# Side-chain substitutions in a minibinder against a FeoA-like protein

Target, a ferrous iron transporter FeoA-like domain-containing protein: MTPLQNLRPGHLGTLVDVQGPRTFRRRLLELGLVPGTVVRLLRHSVVHDLVEIEARGSRLSLRTSEAEQLTVSAPDS

Starting minibinder, 78 residues: PPSFRFDIVRRILAGANPKGYAAFADWFLRELLEEAGSKEEAARYIRRQKRFAEARGDERVVRFYEDVLEMIASEDFQ

A model of the two together, with the target as the first chain:
Amino acid sequence: MTPLQNLRPGHLGTLVDVQGPRTFRRRLLELGLVPGTVVRLLRHSVVHDLVEIEARGSRLSLRTSEAEQLTVSAPDS
Amino acid sequence: PPSFRFDIVRRILAGANPKGYAAFADWFLRELLEEAGSKEEAARYIRRQKRFAEARGDERVVRFYEDVLEMIASEDFQ
Repeated sequence: MTPLQNLRPGHLGTLVDVQGPRTFRRRLLELGLVPGTVVRLLRHSVVHDLVEIEARGSRLSLRTSEAEQLTVSAPDS
Repeated sequence: PPSFRFDIVRRILAGANPKGYAAFADWFLRELLEEAGSKEEAARYIRRQKRFAEARGDERVVRFYEDVLEMIASEDFQ
């Protein structure tokens, strides 16, 4: 298991844990980012402090510190 | 709480495979217990949400709430 931003760009991971304050976890719930969600890392820009993912057909952006609160498992082979 | 809105739960369930379903159910129950403060309050909330899902005819969401209620009931068998 690894933090979300450590996926290879373009690759899938399954969300296994969401950490952080309750308000953050609930914000993610409203976006559909919960354990069991398949996500794809689109882009990780260190310069812009941005982790961009695709989930449920939508593009979502997180700060790196936020993305560190999300743990994914490797996709099934 | 507003974070557990019917439309959000429905959308999550529509995209879930069996592993995703189980992971979501476990997480959902943990979040609910933390917020409700007791199994009784959590069960009362879920029964209300289940009635809402039944009225809308959403069998998948009804099934999910039934599964969560079973999880609440079985937590004492440890």

The site combines a target helix bearing Arg22, Arg25, Arg26, Leu29 and Glu30 with a loop containing Val34 and Pro35. The binder meets it with helices 1 and 2. All structures and binding outcomes here are computed, and none comes from measurement.

## Ala23 to Leu

Ala23, in binder helix 2, rests against target Pro35. With Leu here, predicted binding is stronger, and the variant becomes the best design so far. Leu23 keeps that contact and reaches target Gly36, so the longer side chain probably covers the loop more fully.

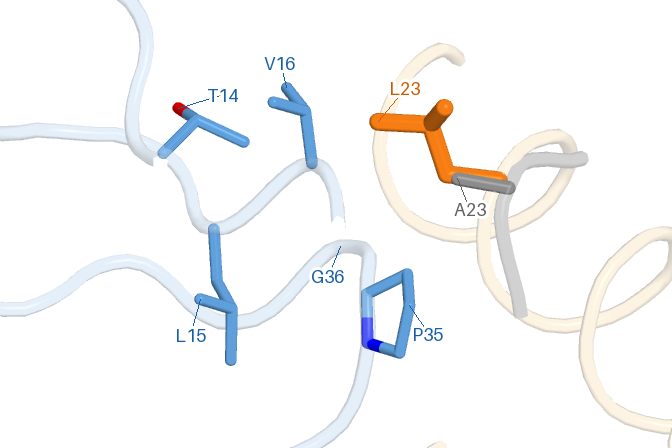
Ala23 to Leu near target Pro35 and Gly36, with the old side chain gray, the new one orange and target residues blue. Only one of the repeated predictions is pictured each time, with dashes for its possible hydrogen bonds; the text goes by what most predictions agree on, which may be fewer bonds.

## Ser3 to Ala and Phe24 to Ile

Ser3, in helix 1, grazes target Arg26 and Leu29, while Phe24, in helix 2, lies against target Val34. The pair is predicted to diminish binding and is dropped. Ala3 meets target Leu29 and Glu30, and Ile24 meets Val34 and Gly36. Binder Asn17 gains hydrogen bonds to the target, but Leu23 loses Gly36. These contacts do not readily explain the decline.

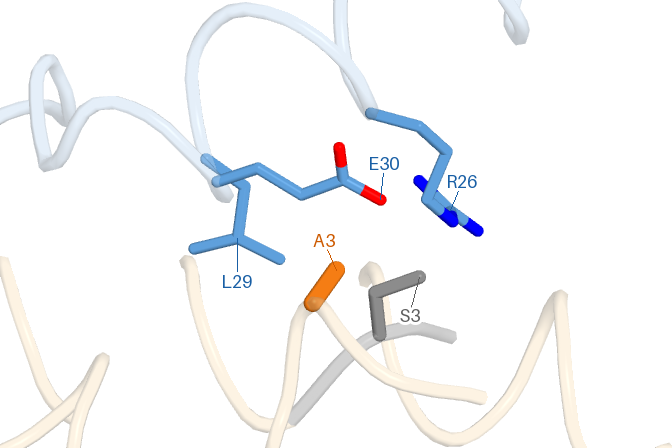
Ser3 to Ala beside target Arg26, Leu29 and Glu30.

## Phe24 to Lys and Glu31 to Lys

In helix 2, Phe24 touches target Val34, and Glu31 forms salt bridges with target Arg25 and Arg26. Predicted binding is far weaker, and the variant cannot be placed reliably. Either lysine could be responsible, since one brings charge to a nonpolar patch and the other faces like-charged arginines.

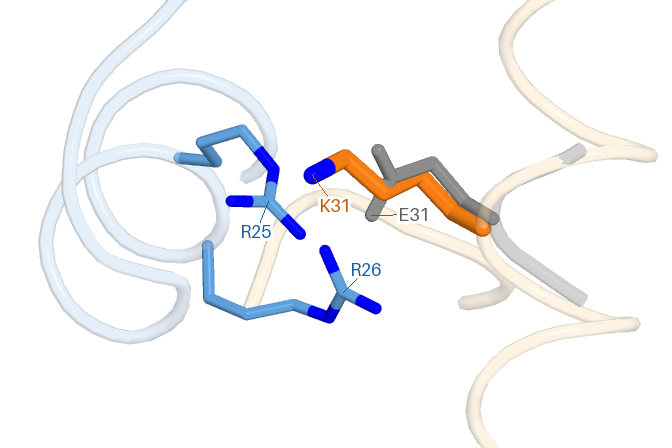
Glu31 to Lys near target Arg25 and Arg26, with the variant overlaid on the earlier design's pose.

## Ser3 to Asp and Leu23 to Phe

Ser3 lightly contacts target Arg26 and Leu29, and Leu23 covers target Pro35 and Gly36. Together the substitutions are predicted to diminish binding sharply. No dependable complex emerges. The ring may be too bulky for the loop, although Asp3 may also contribute.

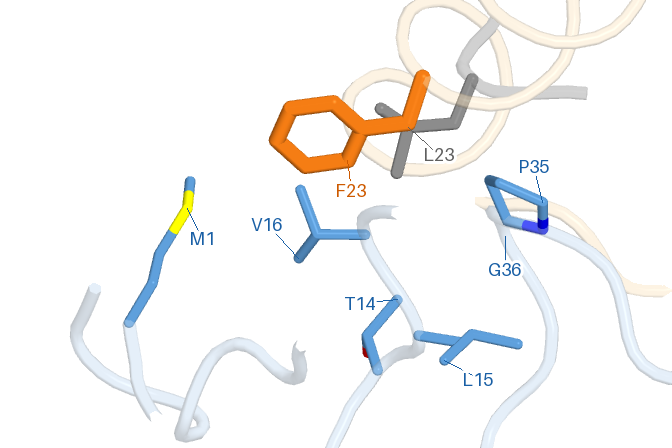
Leu23 to Phe near target Leu15, Pro35 and Gly36.

## Ile8 to Arg and Leu23 to Gly

Ile8, in helix 1, sits against target Leu29 and Glu30, and Leu23 against target Pro35 and Gly36. This variant has much weaker predicted binding and an uncertain orientation. Lost nonpolar packing is a likely cause, and glycine may also loosen helix 2.

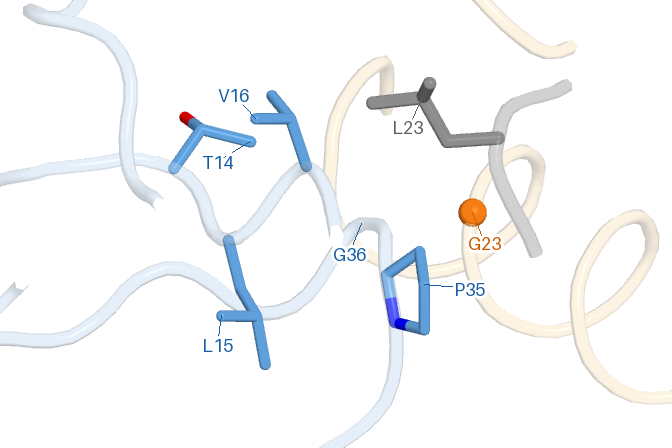
Leu23 to Gly near target Pro35 and Gly36, with the variant superimposed on the earlier design's pose.

## Phe24 to Ile

Phe24, which contacts target Val34, now changes alone. Predicted binding is far weaker than for the best design so far, with no reliable placement. Hydrophobicity by itself appears insufficient, perhaps because branched Ile lacks the ring's reach and flat face. Why the loss is milder alongside Ala3 is unclear.

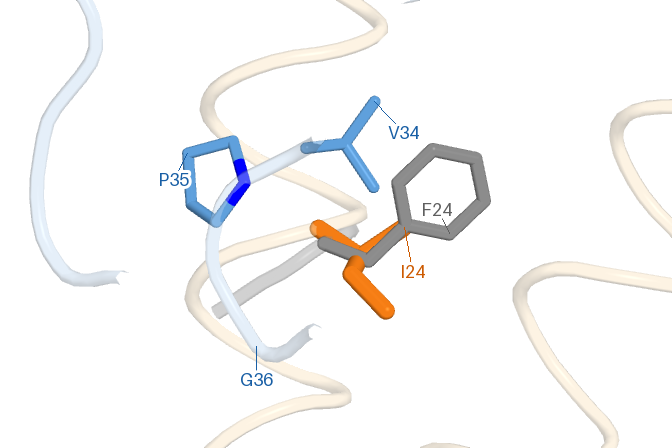
Phe24 to Ile beside target Val34, Pro35 and Gly36.

## Arg11 to Asp and Leu23 to Phe

Arg11, in helix 1, brushes target Arg56, while Leu23 lies on target Pro35 and Gly36. The result is much weaker predicted binding, and the interface is unresolved. Phe23 may again crowd the loop, or Asp11 may be repelled by target Glu30.

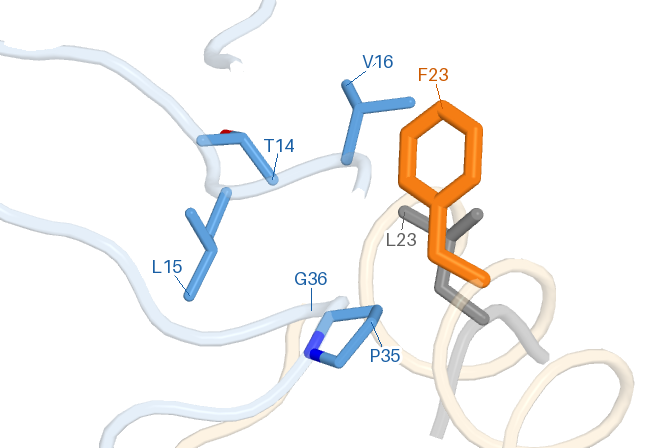
Leu23 to Phe among target Thr14, Leu15, Val16, Pro35 and Gly36.

## Pro2 to Leu and Ser3 to Ala

At the start of helix 1, Pro2 has no lasting target contact and Ser3 skims target Arg26 and Leu29. Predicted binding is essentially unchanged, and neither substitution is kept. Leu2 stays off the target, Ala3 touches it only lightly, and binder Lys19 loses its salt bridge to target Asp76. This helix tip seems peripheral.

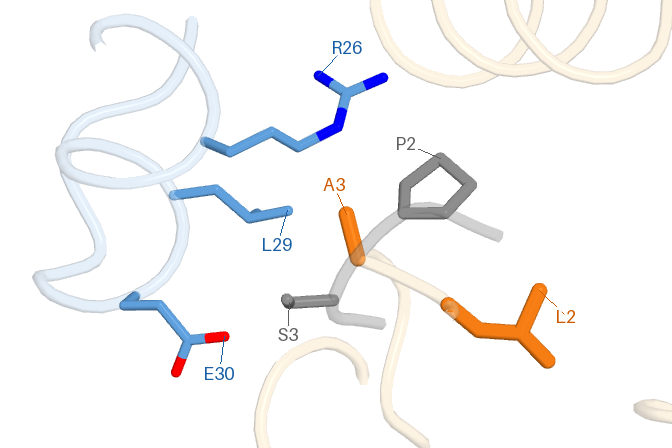
Pro2 to Leu and Ser3 to Ala with target Arg26, Leu29 and Glu30.

## Ile8 to Ala and Glu31 to Lys

Ile8 contacts target Leu29 and Glu30, and Glu31 pairs with target Arg25 and Arg26. These changes are predicted to diminish binding greatly, leaving no trustworthy arrangement. Ala8 may open a gap while Lys31 repels the arginines, but their effects cannot be separated.

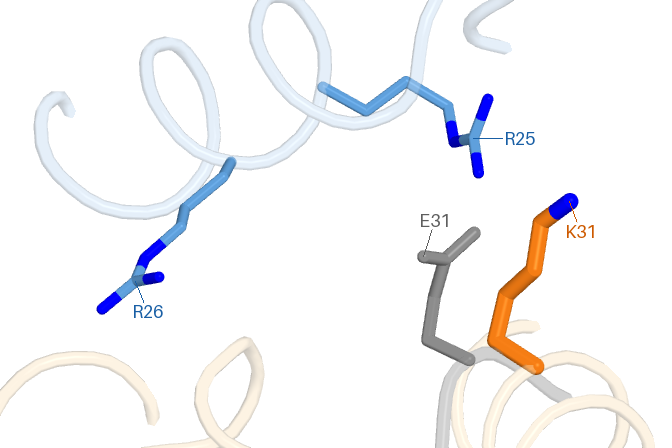
Glu31 to Lys beside target Arg25 and Arg26.

## Phe4 to Leu and Ile8 to Lys

Both helix 1 residues touch target Leu29, and Ile8 also meets target Glu30. Predicted binding is weaker. Leu4 retains Leu29, whereas Lys8 gives it up and forms a salt bridge and a hydrogen bond with Glu30. Binder Glu34 also loses target Arg22. The new polar contacts apparently do not repay these losses.

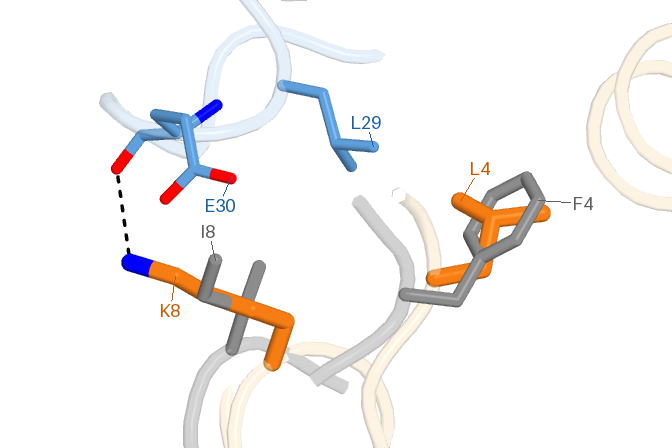
Phe4 to Leu and Ile8 to Lys near target Leu29 and Glu30.

## Phe24 to Tyr and Glu31 to Arg

Phe24 rests on target Val34, and Glu31 bridges target Arg25 and Arg26. With both replaced, predicted binding is far weaker and the binder's position is uncertain. Arg31 plausibly meets charge repulsion, and the tyrosine hydroxyl may be costly to bury.

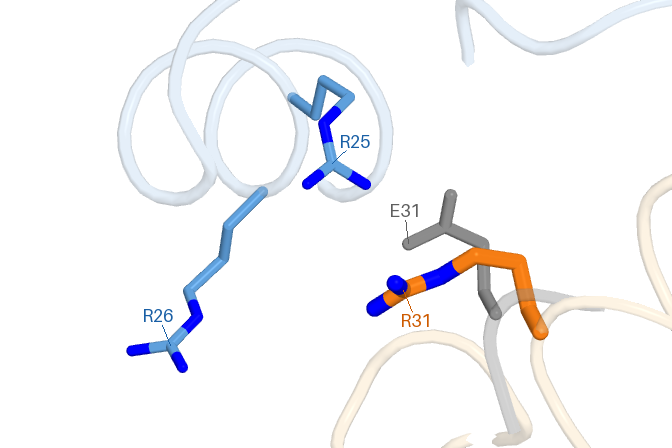
Glu31 to Arg near target Arg25 and Arg26.

## Arg11 to Gln and Phe24 to Arg

Arg11 makes a glancing contact with target Arg56, and Phe24 adjoins target Val34. Binding is predicted to be much weaker, with no well-defined complex. A charged residue at position 24 probably suits the valine poorly, though Gln11 is not tested alone. The best design so far still carries only the Leu23 substitution.

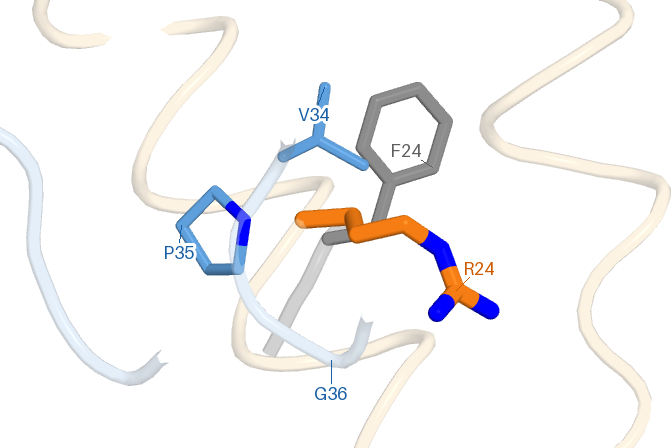
Phe24 to Arg beside target Val34, Pro35 and Gly36.

## Ala16 to Phe and Tyr21 to Ala

Neither Ala16, in the loop between helices 1 and 2, nor Tyr21, in helix 2, consistently touches the target. The pair is predicted to boost binding, and both are carried forward. Phe16 lies across target Val34, Gly36 and Thr37, while Ala21 remains off the interface. Binder Trp27 gains target Val18, although Lys19 loses its salt bridge. The added ring is the likelier cause, but it is not isolated.

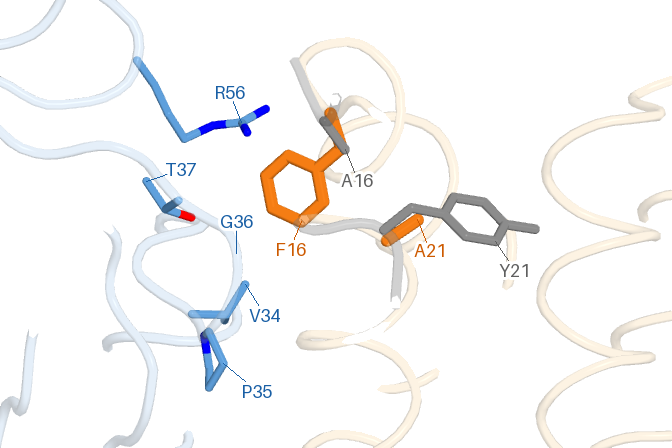
Ala16 to Phe and Tyr21 to Ala with target Val34, Gly36 and Thr37.

## Glu31 to Leu and Glu34 to Asp

Both helix 2 glutamates form salt bridges with target Arg25, and Glu31 also pairs with target Arg26. Predicted binding is stronger, making this the best design so far. Leu31 lies along target Arg22 and Arg25, while Asp34 touches Arg22 and preserves a bridge to Arg25. Binder Trp27 and Phe28 gain target Arg25 and Leu29, respectively, and Glu35 loses a bridge to Arg22. Packing against the arginines' nonpolar stems can apparently replace charge pairing at position 31.

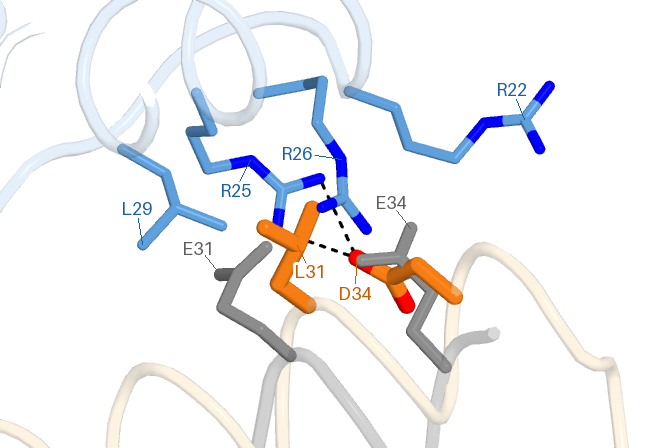
Glu31 to Leu and Glu34 to Asp near target Arg22, Arg25, Arg26 and Leu29.

## Ile8 to Arg and Phe28 to Leu

Ile8 now contacts target Glu30, and Phe28, in helix 2, contacts target Leu29. The variant is predicted to diminish binding severely and is discarded. No reliable interface remains to inspect, but a long charged side chain and a lost ring could each disturb packing on the target helix.

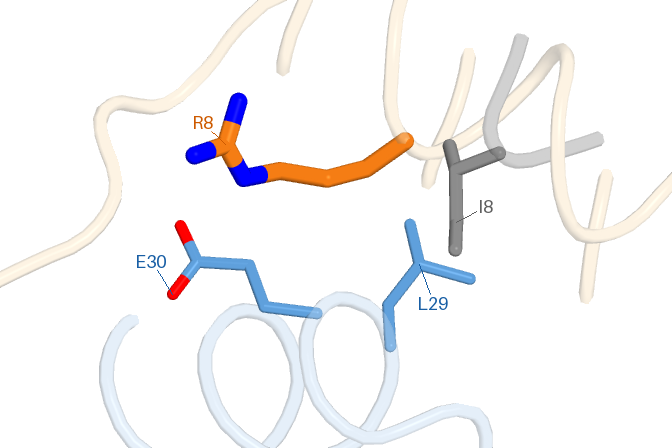
Ile8 to Arg beside target Leu29 and Glu30.

## Arg5 to Met and Asp76 to Arg

Binder Arg5, in helix 1, and binder Asp76, in a loop near the C terminus, lack persistent target contacts. Replacing them is predicted to boost binding, and both substitutions are kept. Met5 reaches target Leu29, while Arg76 finds no steady partner on the target. Binder Phe4 now meets target Glu30, and Arg11 hydrogen-bonds to that residue's backbone. Added nonpolar contact probably helps, though an indirect effect of Arg76 remains possible.

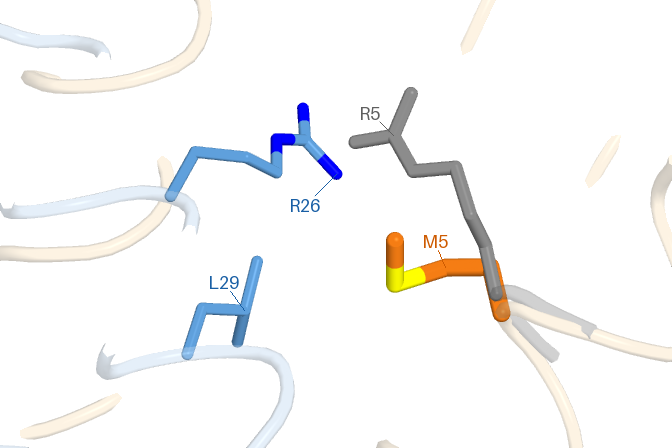
Arg5 to Met near target Arg26 and Leu29.

## The resulting design

The best design overall carries Met5, Phe16, Ala21, Leu23, Leu31, Asp34 and Arg76. Its interface is modelled with confidence, and its predicted binding is far stronger than that of the starting design.

Final sequence: PPSFMFDIVRRILAGFNPKGAALFADWFLRLLLDEAGSKEEAARYIRRQKRFAEARGDERVVRFYEDVLEMIASERFQ

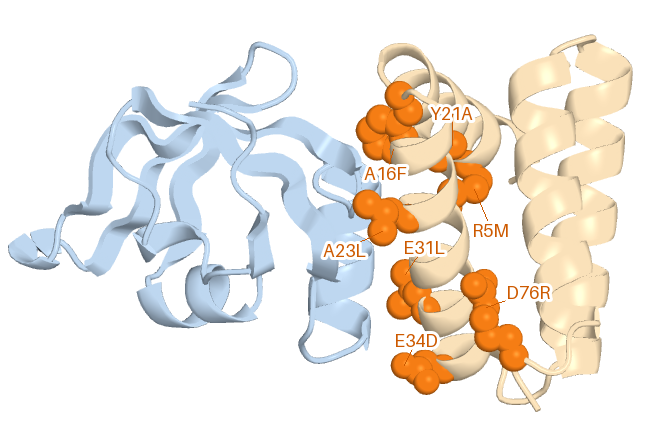
The whole final complex, with the target pale blue, the binder pale orange and side chains that differ from the start as orange spheres.

## What the target wants from a binder

The predictions favor broad nonpolar coverage of target Leu29 and the stretch from Val34 to Thr37. Binder Met5, Ile8 and Phe28 surround Leu29, Phe24 and Trp27 span Leu29 and Val34, and Ile12, Phe16 and Leu23 cover the target loop. Single substitutions support Leu over Ala at position 23 and Phe over Ile at 24. The other preferences rest on paired changes or modelled contacts.

Toward the target's arginines, the favored arrangement is a nonpolar Leu31 with acidic neighbors, Asp34 pairing with target Arg25 and Glu35 with target Arg26. At target Glu30, binder Phe4 supplies packing and Arg11 a hydrogen bond.

The predictions disfavor variants with positive charge at binder position 31, a charged or small residue at 8, Gly or Phe at 23, or any tested replacement of Phe24.